# Editing a minibinder against a YlxP-like protein

The target is a YlxP-like protein from Chloroflexota.

Target sequence: MLATLTIHLHLPVCSSLKEKRGRIKPLISRLHREFNISVAEMDLQDKWDEAIITCAMIGNDHAFLQSALQNVAKWVEANWSDGDVWDSKIETIA

Starting binder sequence: STFAVRVLEAYLDQVANRFGALPASDEAKREFDRLYGYAAGYIQKMDEIGDPEDARYRRYFNRAVETLYRMNQIVDASQ

Predicted starting complex, target first:
Amino acid sequence: MLATLTIHLHLPVCSSLKEKRGRIKPLISRLHREFNISVAEMDLQDKWDEAIITCAMIGNDHAFLQSALQNVAKWVEANWSDGDVWDSKIETIA
Amino acid sequence: STFAVRVLEAYLDQVANRFGALPASDEAKREFDRLYGYAAGYIQKMDEIGDPEDARYRRYFNRAVETLYRMNQIVDASQ
């Protein structure tokens, strides 16, 4: 099964796409290293102060995948200081 | 492209990058390359169909996910 975590990020006092990339690219790189998951910016690429990123995991245990992605969301809130988490959503894609 | 196609394309690229950084056996490399071709093909079929409610789309989705799961196992065994 494929499970996703989609995170809506806010970047306070961000005033250019260059500045946005400087905050988002390190977050994506850290998530790859910390969790060995797929991560990509999926929407709002044209906005300076917001981003939508999606993490993905594949496995055969729904409860494990839900728990693992919840830990990713908690880690982002605890360890990323260049912005705020406005919302997060975990889904299983059927 | 649907959300699922975009997610699976990113996943496939990233699992391939992880595998490429590993000192895998020739056997593991051949199997991974074979599975990569299958996963890319299934995702391409999903994208061509474009309708998540189509039974063929859902079948190719399931095959792509199963293939990526097997590719993860090869990565894990090669670490």

Every structure and outcome here is a computed prediction, with no laboratory measurement behind it.

## The ends of the helix 1 contact surface

The first mutant changes the binder from F to Y at position 3, L to P at 8, R to M at 18 and Y to N at 69. With these edits, its predicted hold on the target loosens sharply, and no reliable pose emerges. Proline may disrupt helix 1 where L8 meets target L2, but the effects cannot be separated. The starting binder remains the parent sequence, the best so far and the base for new edits.

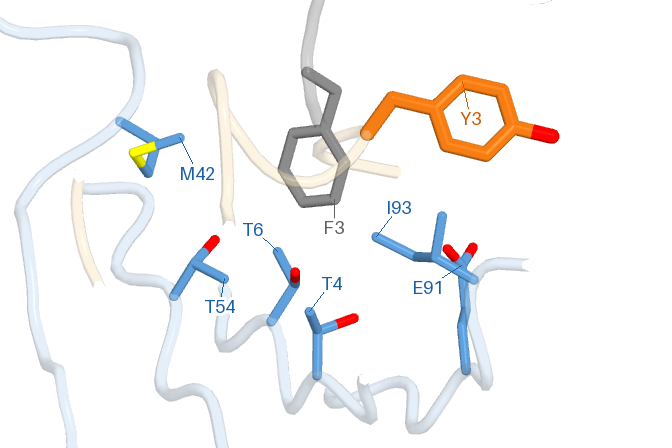
F to Y at position 3, overlaid on the parent pose, with the old side chain gray, the new one orange and target T4, M42, T54 and I93 blue. Here and below, any dashes link polar atoms that lie close in one sampled model; the text goes by what most predictions agree on, which may be fewer bonds.

In silico, R to L at position 18 should leave affinity about the same. R18 rests against target N36 and hydrogen-bonds to it, while leucine only grazes it, so that bond appears to add little. The edit is not kept.

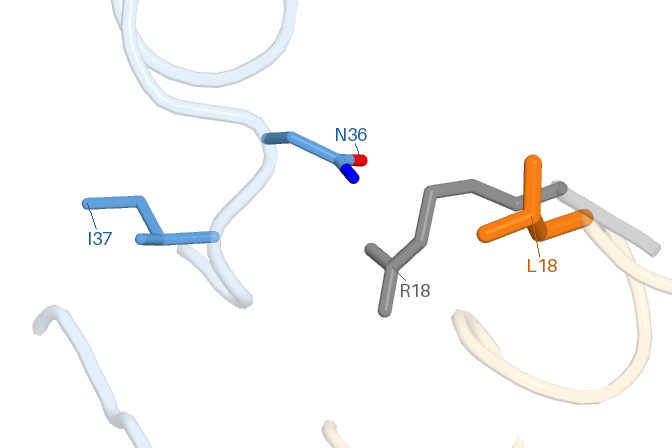
R to L at position 18, beside target N36 and I37.

R to V at position 18 is flagged as making little difference to predicted affinity. Valine has no lasting target contact, while binder Q14 gains a hydrogen bond to target H32. Arginine again looks dispensable, though the parent sequence retains it.

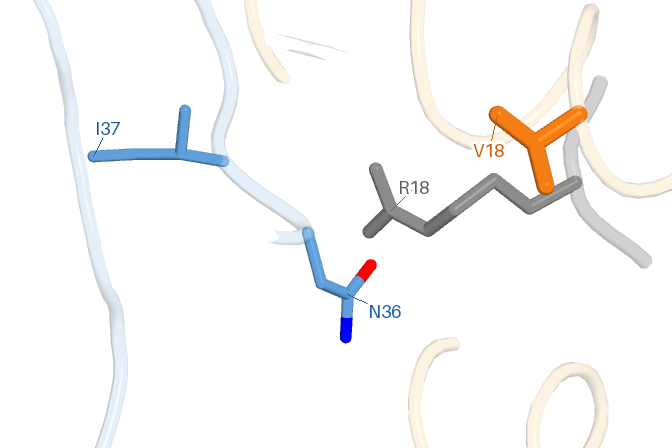
R to V at position 18, beside target N36 and I37.

The next mutant combines F to Y at position 3, L to M at 8, Y to H at 11 and Y to A at 69. Its modelled hold loosens greatly, and it is dropped. In the parent sequence, Y11 and Y69 both lie against target I58, so shrinking them may remove useful packing. Without a dependable pose, this remains a guess.

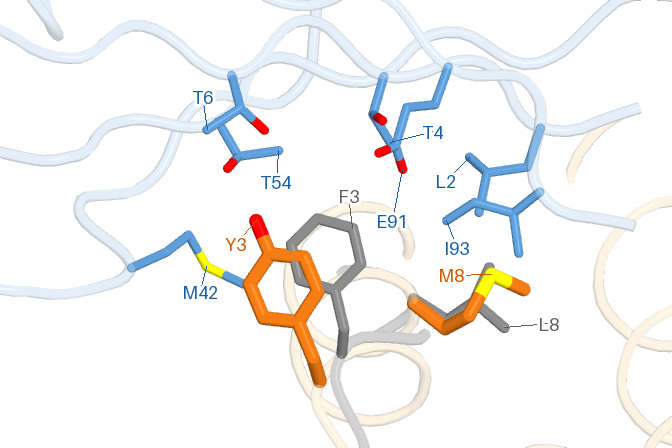
F to Y at position 3 and L to M at 8, overlaid on the parent pose near target L2, T4, M42 and I93.

## The middle of helix 1

In silico, Q to W at position 14 should raise affinity substantially. Q14 touches target H32 and S38, hydrogen-bonding to S38 and the V39 backbone. Tryptophan spreads across target H32, N36, I37 and S38, bonding instead to H32 and the I37 backbone. Its broad ring probably covers more surface while still offering a polar NH. This mutant becomes the parent sequence.

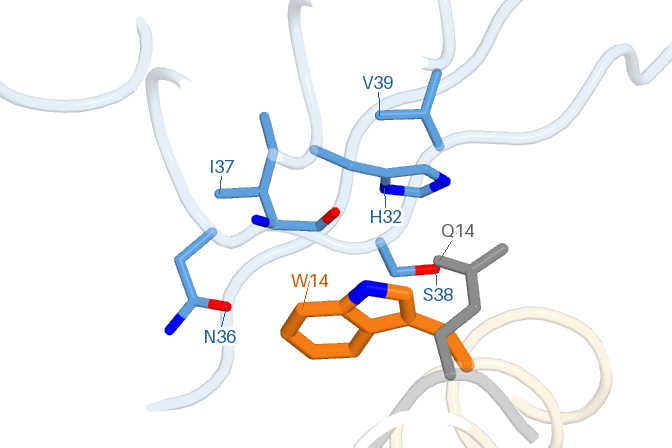
Q to W at position 14, among target H32, N36, I37, S38 and V39.

V to Y at position 7 is flagged for a large predicted affinity loss and is discarded. V7 sits against target L2 and T4, whereas the mutant cannot be placed reliably. A space that suits valine may be too tight for an aromatic ring.

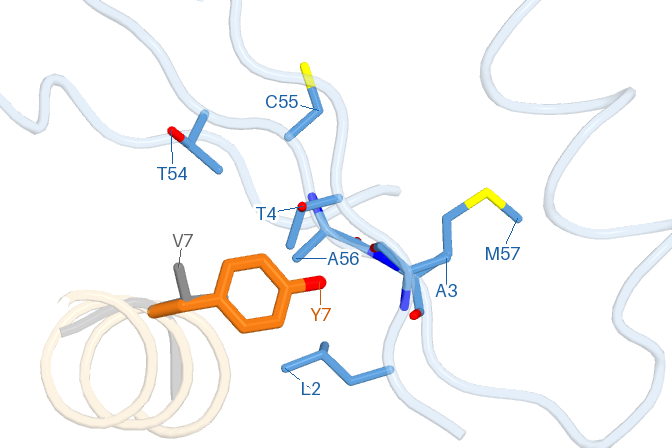
V to Y at position 7, overlaid on the parent pose near target L2, T4 and A56.

With R to L at position 6, L to I at 8, Y to W at 11 and W to Y at 14, the computed hold loosens drastically. Leucine cannot reproduce the side-chain hydrogen bond from R6 to the target M42 backbone, and tryptophan might crowd the site of Y11. No trustworthy pose is available to check either idea, and the parent sequence stands.

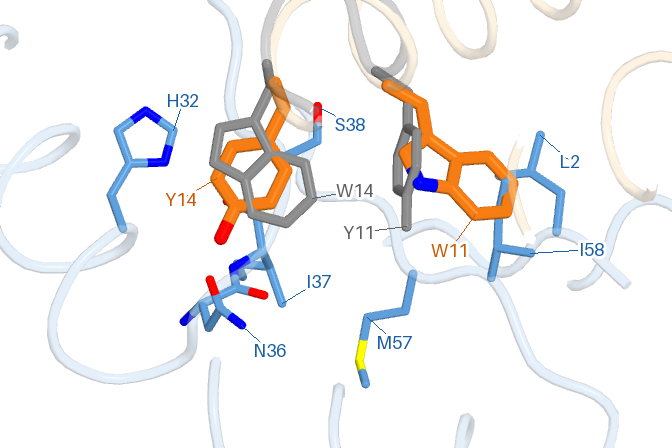
W to Y at position 14 and Y to W at 11, overlaid on the parent pose near target H32, S38 and I58.

## Helix 3 alongside helix 1

In silico, A to E at position 4, A to K at 10, R to Q at 18 and V to L at 65 should lower affinity greatly. Binder E4 and K10 now press on target I93 and A40, respectively, and L65 reaches target I58 as well as M1. Meanwhile, position 18 loses its bond to target N36, and L8 leaves target L2. Placing charges against nonpolar side chains may be costly, but no edit is isolated, and none is kept.

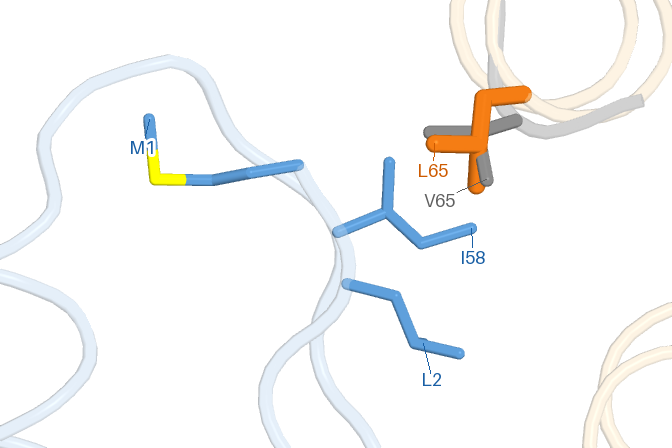
V to L at position 65, near target M1, L2 and I58.

Together, W to Y at position 14, D to Y at 26, R to K at 59 and F to L at 61 are flagged for a predicted affinity loss. Y14 preserves much of the tryptophan footprint. L61 keeps target A94 but gives up target I93 and L2, the latter now met by binder V65. Positions 26 and 59 have no steady partner on the target. These contacts do not single out a cause, and the mutant is set aside.

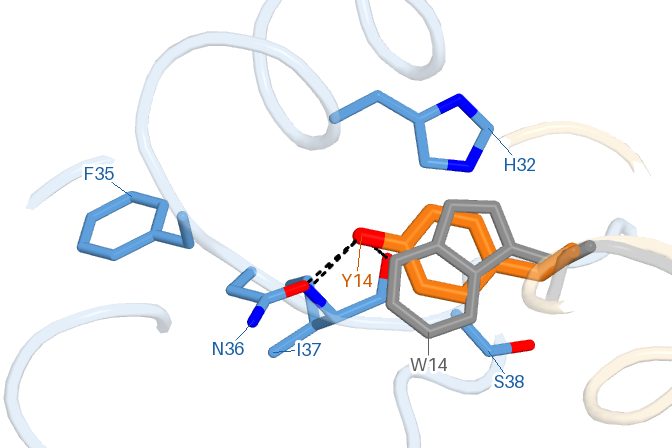
W to Y at position 14, near target H32, N36, I37 and S38.

With F to I at position 3, R to A at 6, N to V at 62 and L to P at 68, the predicted hold weakens severely, leaving no credible pose. In the parent sequence, which stays in place, L68 leans on target I58. Proline there could distort helix 3, although the other edits may contribute.

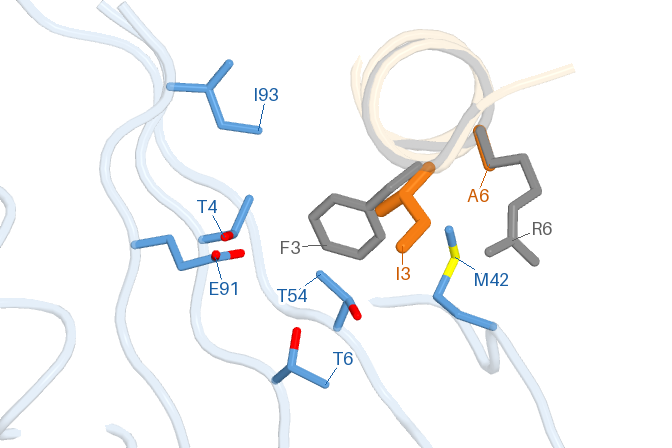
F to I at position 3 and R to A at 6, overlaid on the parent pose near target T4, M42, T54 and I93.

## The surface around target I93

In silico, F to Y at position 3 alone should lower affinity sharply. F3 nestles against target T4, T54 and I93. Tyrosine keeps the I93 contact but trades the threonine packing for hydrogen bonds to target T4 and T6. Those bonds may not repay the lost packing and the cost of taking a hydroxyl out of water. Phenylalanine stays.

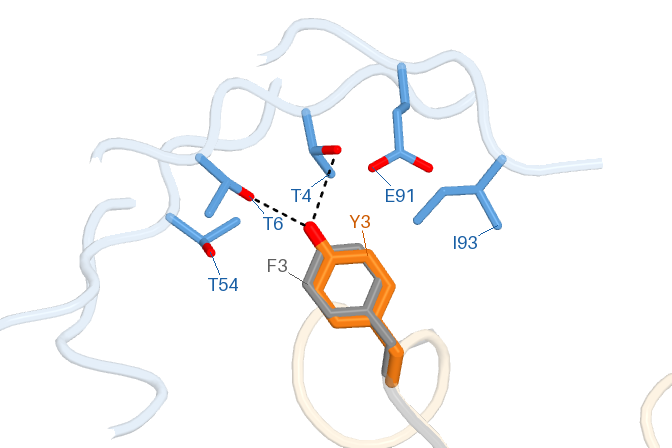
F to Y at position 3, among target T4, T6, T54 and I93.

The combination of D to E at position 26, F to L at 61, R to D at 63 and R to Q at 70 is flagged for a large predicted affinity gain. Of these, only position 61 steadily touches the target. Leucine retains target I93 and A94, while binder V65 takes over the contact with target L2. Yet the same leucine appeared in a losing mutant, so the contacts do not explain the gain, and the more negative charge might matter. All four edits enter the parent sequence.

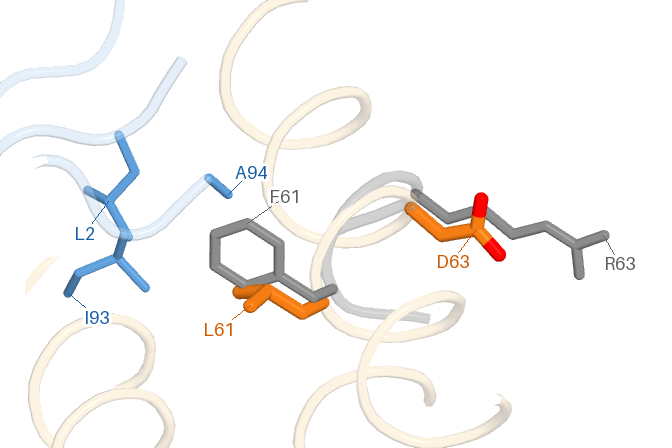
F to L at position 61 and R to D at 63, with target L2, I93 and A94.

## The target loop at N36 and I37

With W to Y at position 14, G to Q at 37, P to E at 52 and T to A at 67, the modelled hold is essentially unchanged. Y14 covers the same target residues as W14, keeps the bond to the target I37 backbone and adds one to target N36. Binder Y11 loses its backbone hydrogen bond with target S38, and the other edited positions make no lasting contact. Tyrosine seems an adequate substitute in this setting, but the mutant is not adopted.

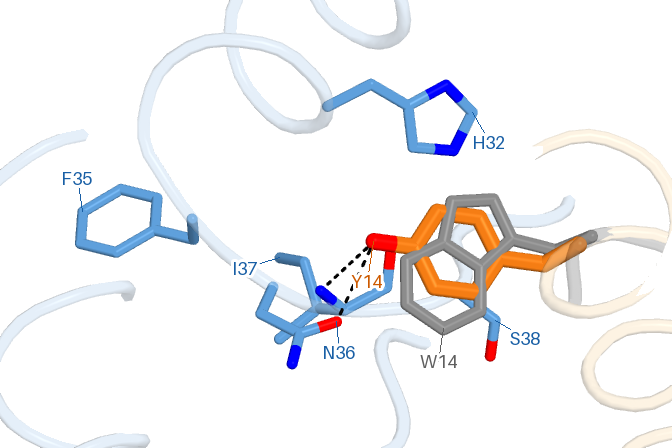
W to Y at position 14, beside target H32, N36, I37 and S38.

In silico, R to I at position 18 should scarcely alter affinity. The hydrogen bond to target N36 disappears with nothing in its place, which suggests, as leucine and valine did, that this position is peripheral. The parent sequence is unchanged.

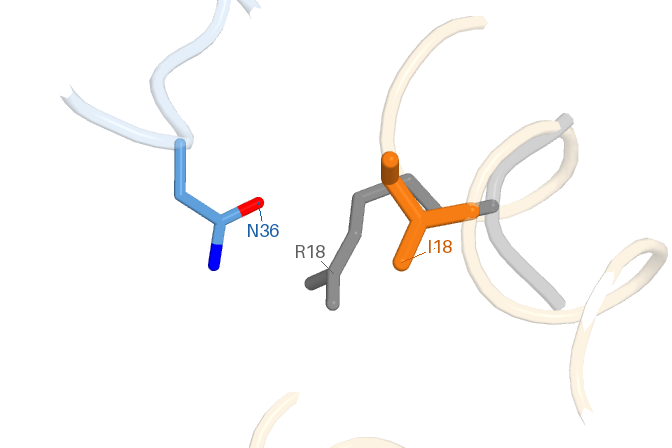
R to I at position 18, beside target N36.

## Across the target strands

Y to T at position 11, L to I at 61, N to V at 62 and V to D at 65 together draw a flag for lower predicted affinity. T11 still reaches target S38 and I58 but no longer A56 or M57. D65 bonds to the target L2 backbone but leaves I58, while contacts at positions 61 and 62 are unchanged. Binder V7 and L8 lose target L2, and binder N72 replaces L68 against target I58. Thinner hydrophobic packing is a plausible cause, and the edits are dropped.

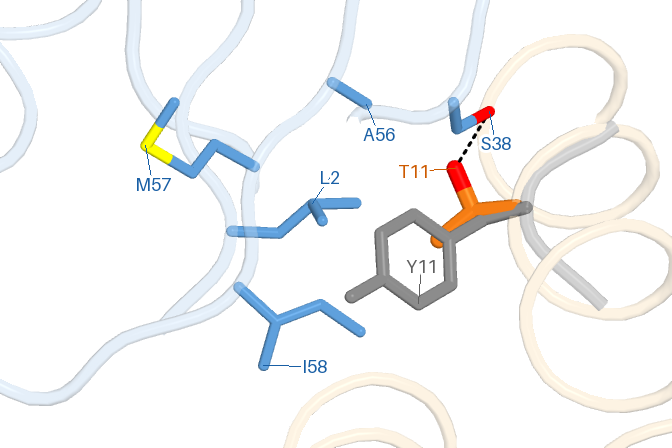
Y to T at position 11, near target S38, A56, M57 and I58.

With F to E at position 3, the predicted hold loosens. Packing against target T4, M42, T54 and I93 vanishes, and binder R6 stops resting on M42. Glutamate also lies near target E91, so repulsion probably compounds the loss of the nonpolar ring. The edit is rejected.

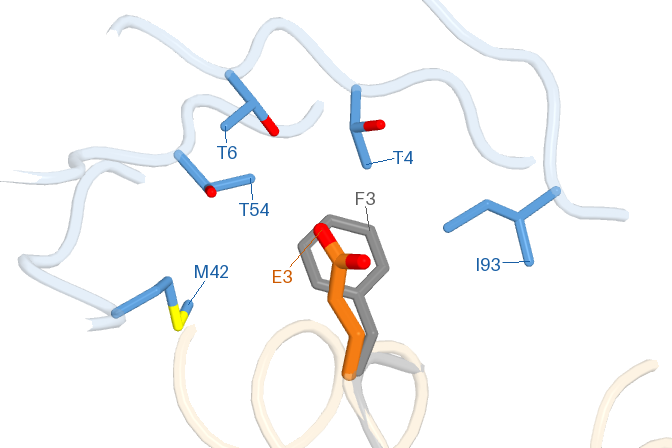
F to E at position 3, among target T4, M42, T54 and I93.

In silico, R to G at position 6 should have little effect on affinity. R6 lies along target M42 and bonds to its backbone, whereas glycine merely brushes it. Those contacts appear optional, and the parent sequence remains as it is.

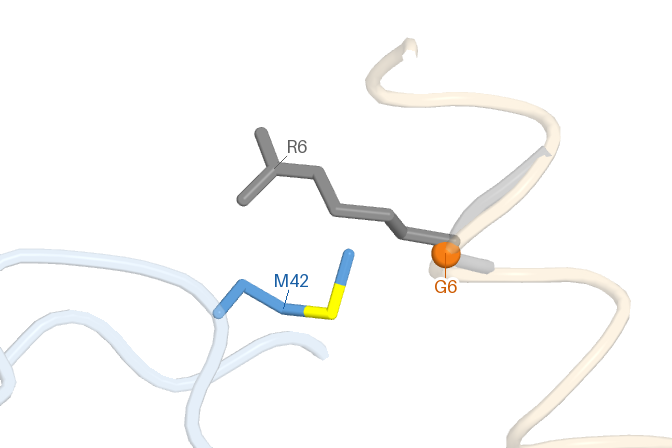
R to G at position 6, beside target M42.

## The whole interface

The best design overall carries Q to W at position 14, D to E at 26, F to L at 61, R to D at 63 and R to Q at 70. Its interface is modelled with confidence, and it is predicted to bind far better than the starting binder.

Final sequence: STFAVRVLEAYLDWVANRFGALPASEEAKREFDRLYGYAAGYIQKMDEIGDPEDARYRRYLNDAVETLYQMNQIVDASQ

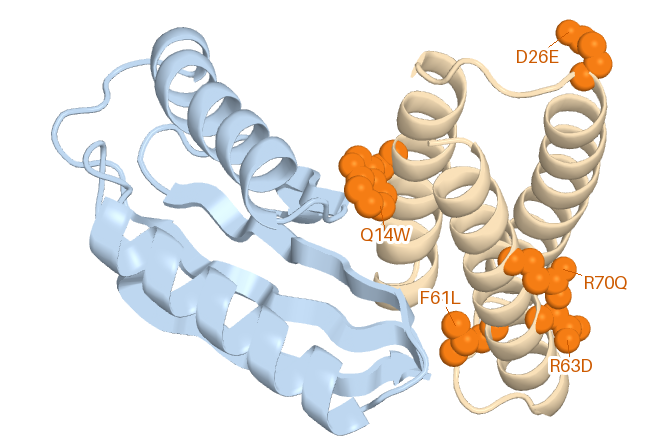
The final complex, with the target pale blue, the binder pale orange and side chains that differ from the start as orange spheres.

The predictions favor a largely nonpolar face built from helices 1 and 3. On helix 1, they call for phenylalanine at position 3 against target T4, M42, T54 and I93, a compact side chain at 7, and a large aromatic at 14 across target H32 and N36 to S38, where tryptophan has the clearest support. Binder L8 and L61 meet target L2 and I93, respectively, while Y11, V65, L68 and Y69 gather around target I58, though these positions were edited only in combinations. The arginines at 6 and 18 each look replaceable.

The predictions disfavor tyrosine or glutamate at position 3 and a bulky ring at 7. Less certainly, they argue against proline in the contacting helices, smaller side chains at 11 and 69, and charges placed against the target's nonpolar residues.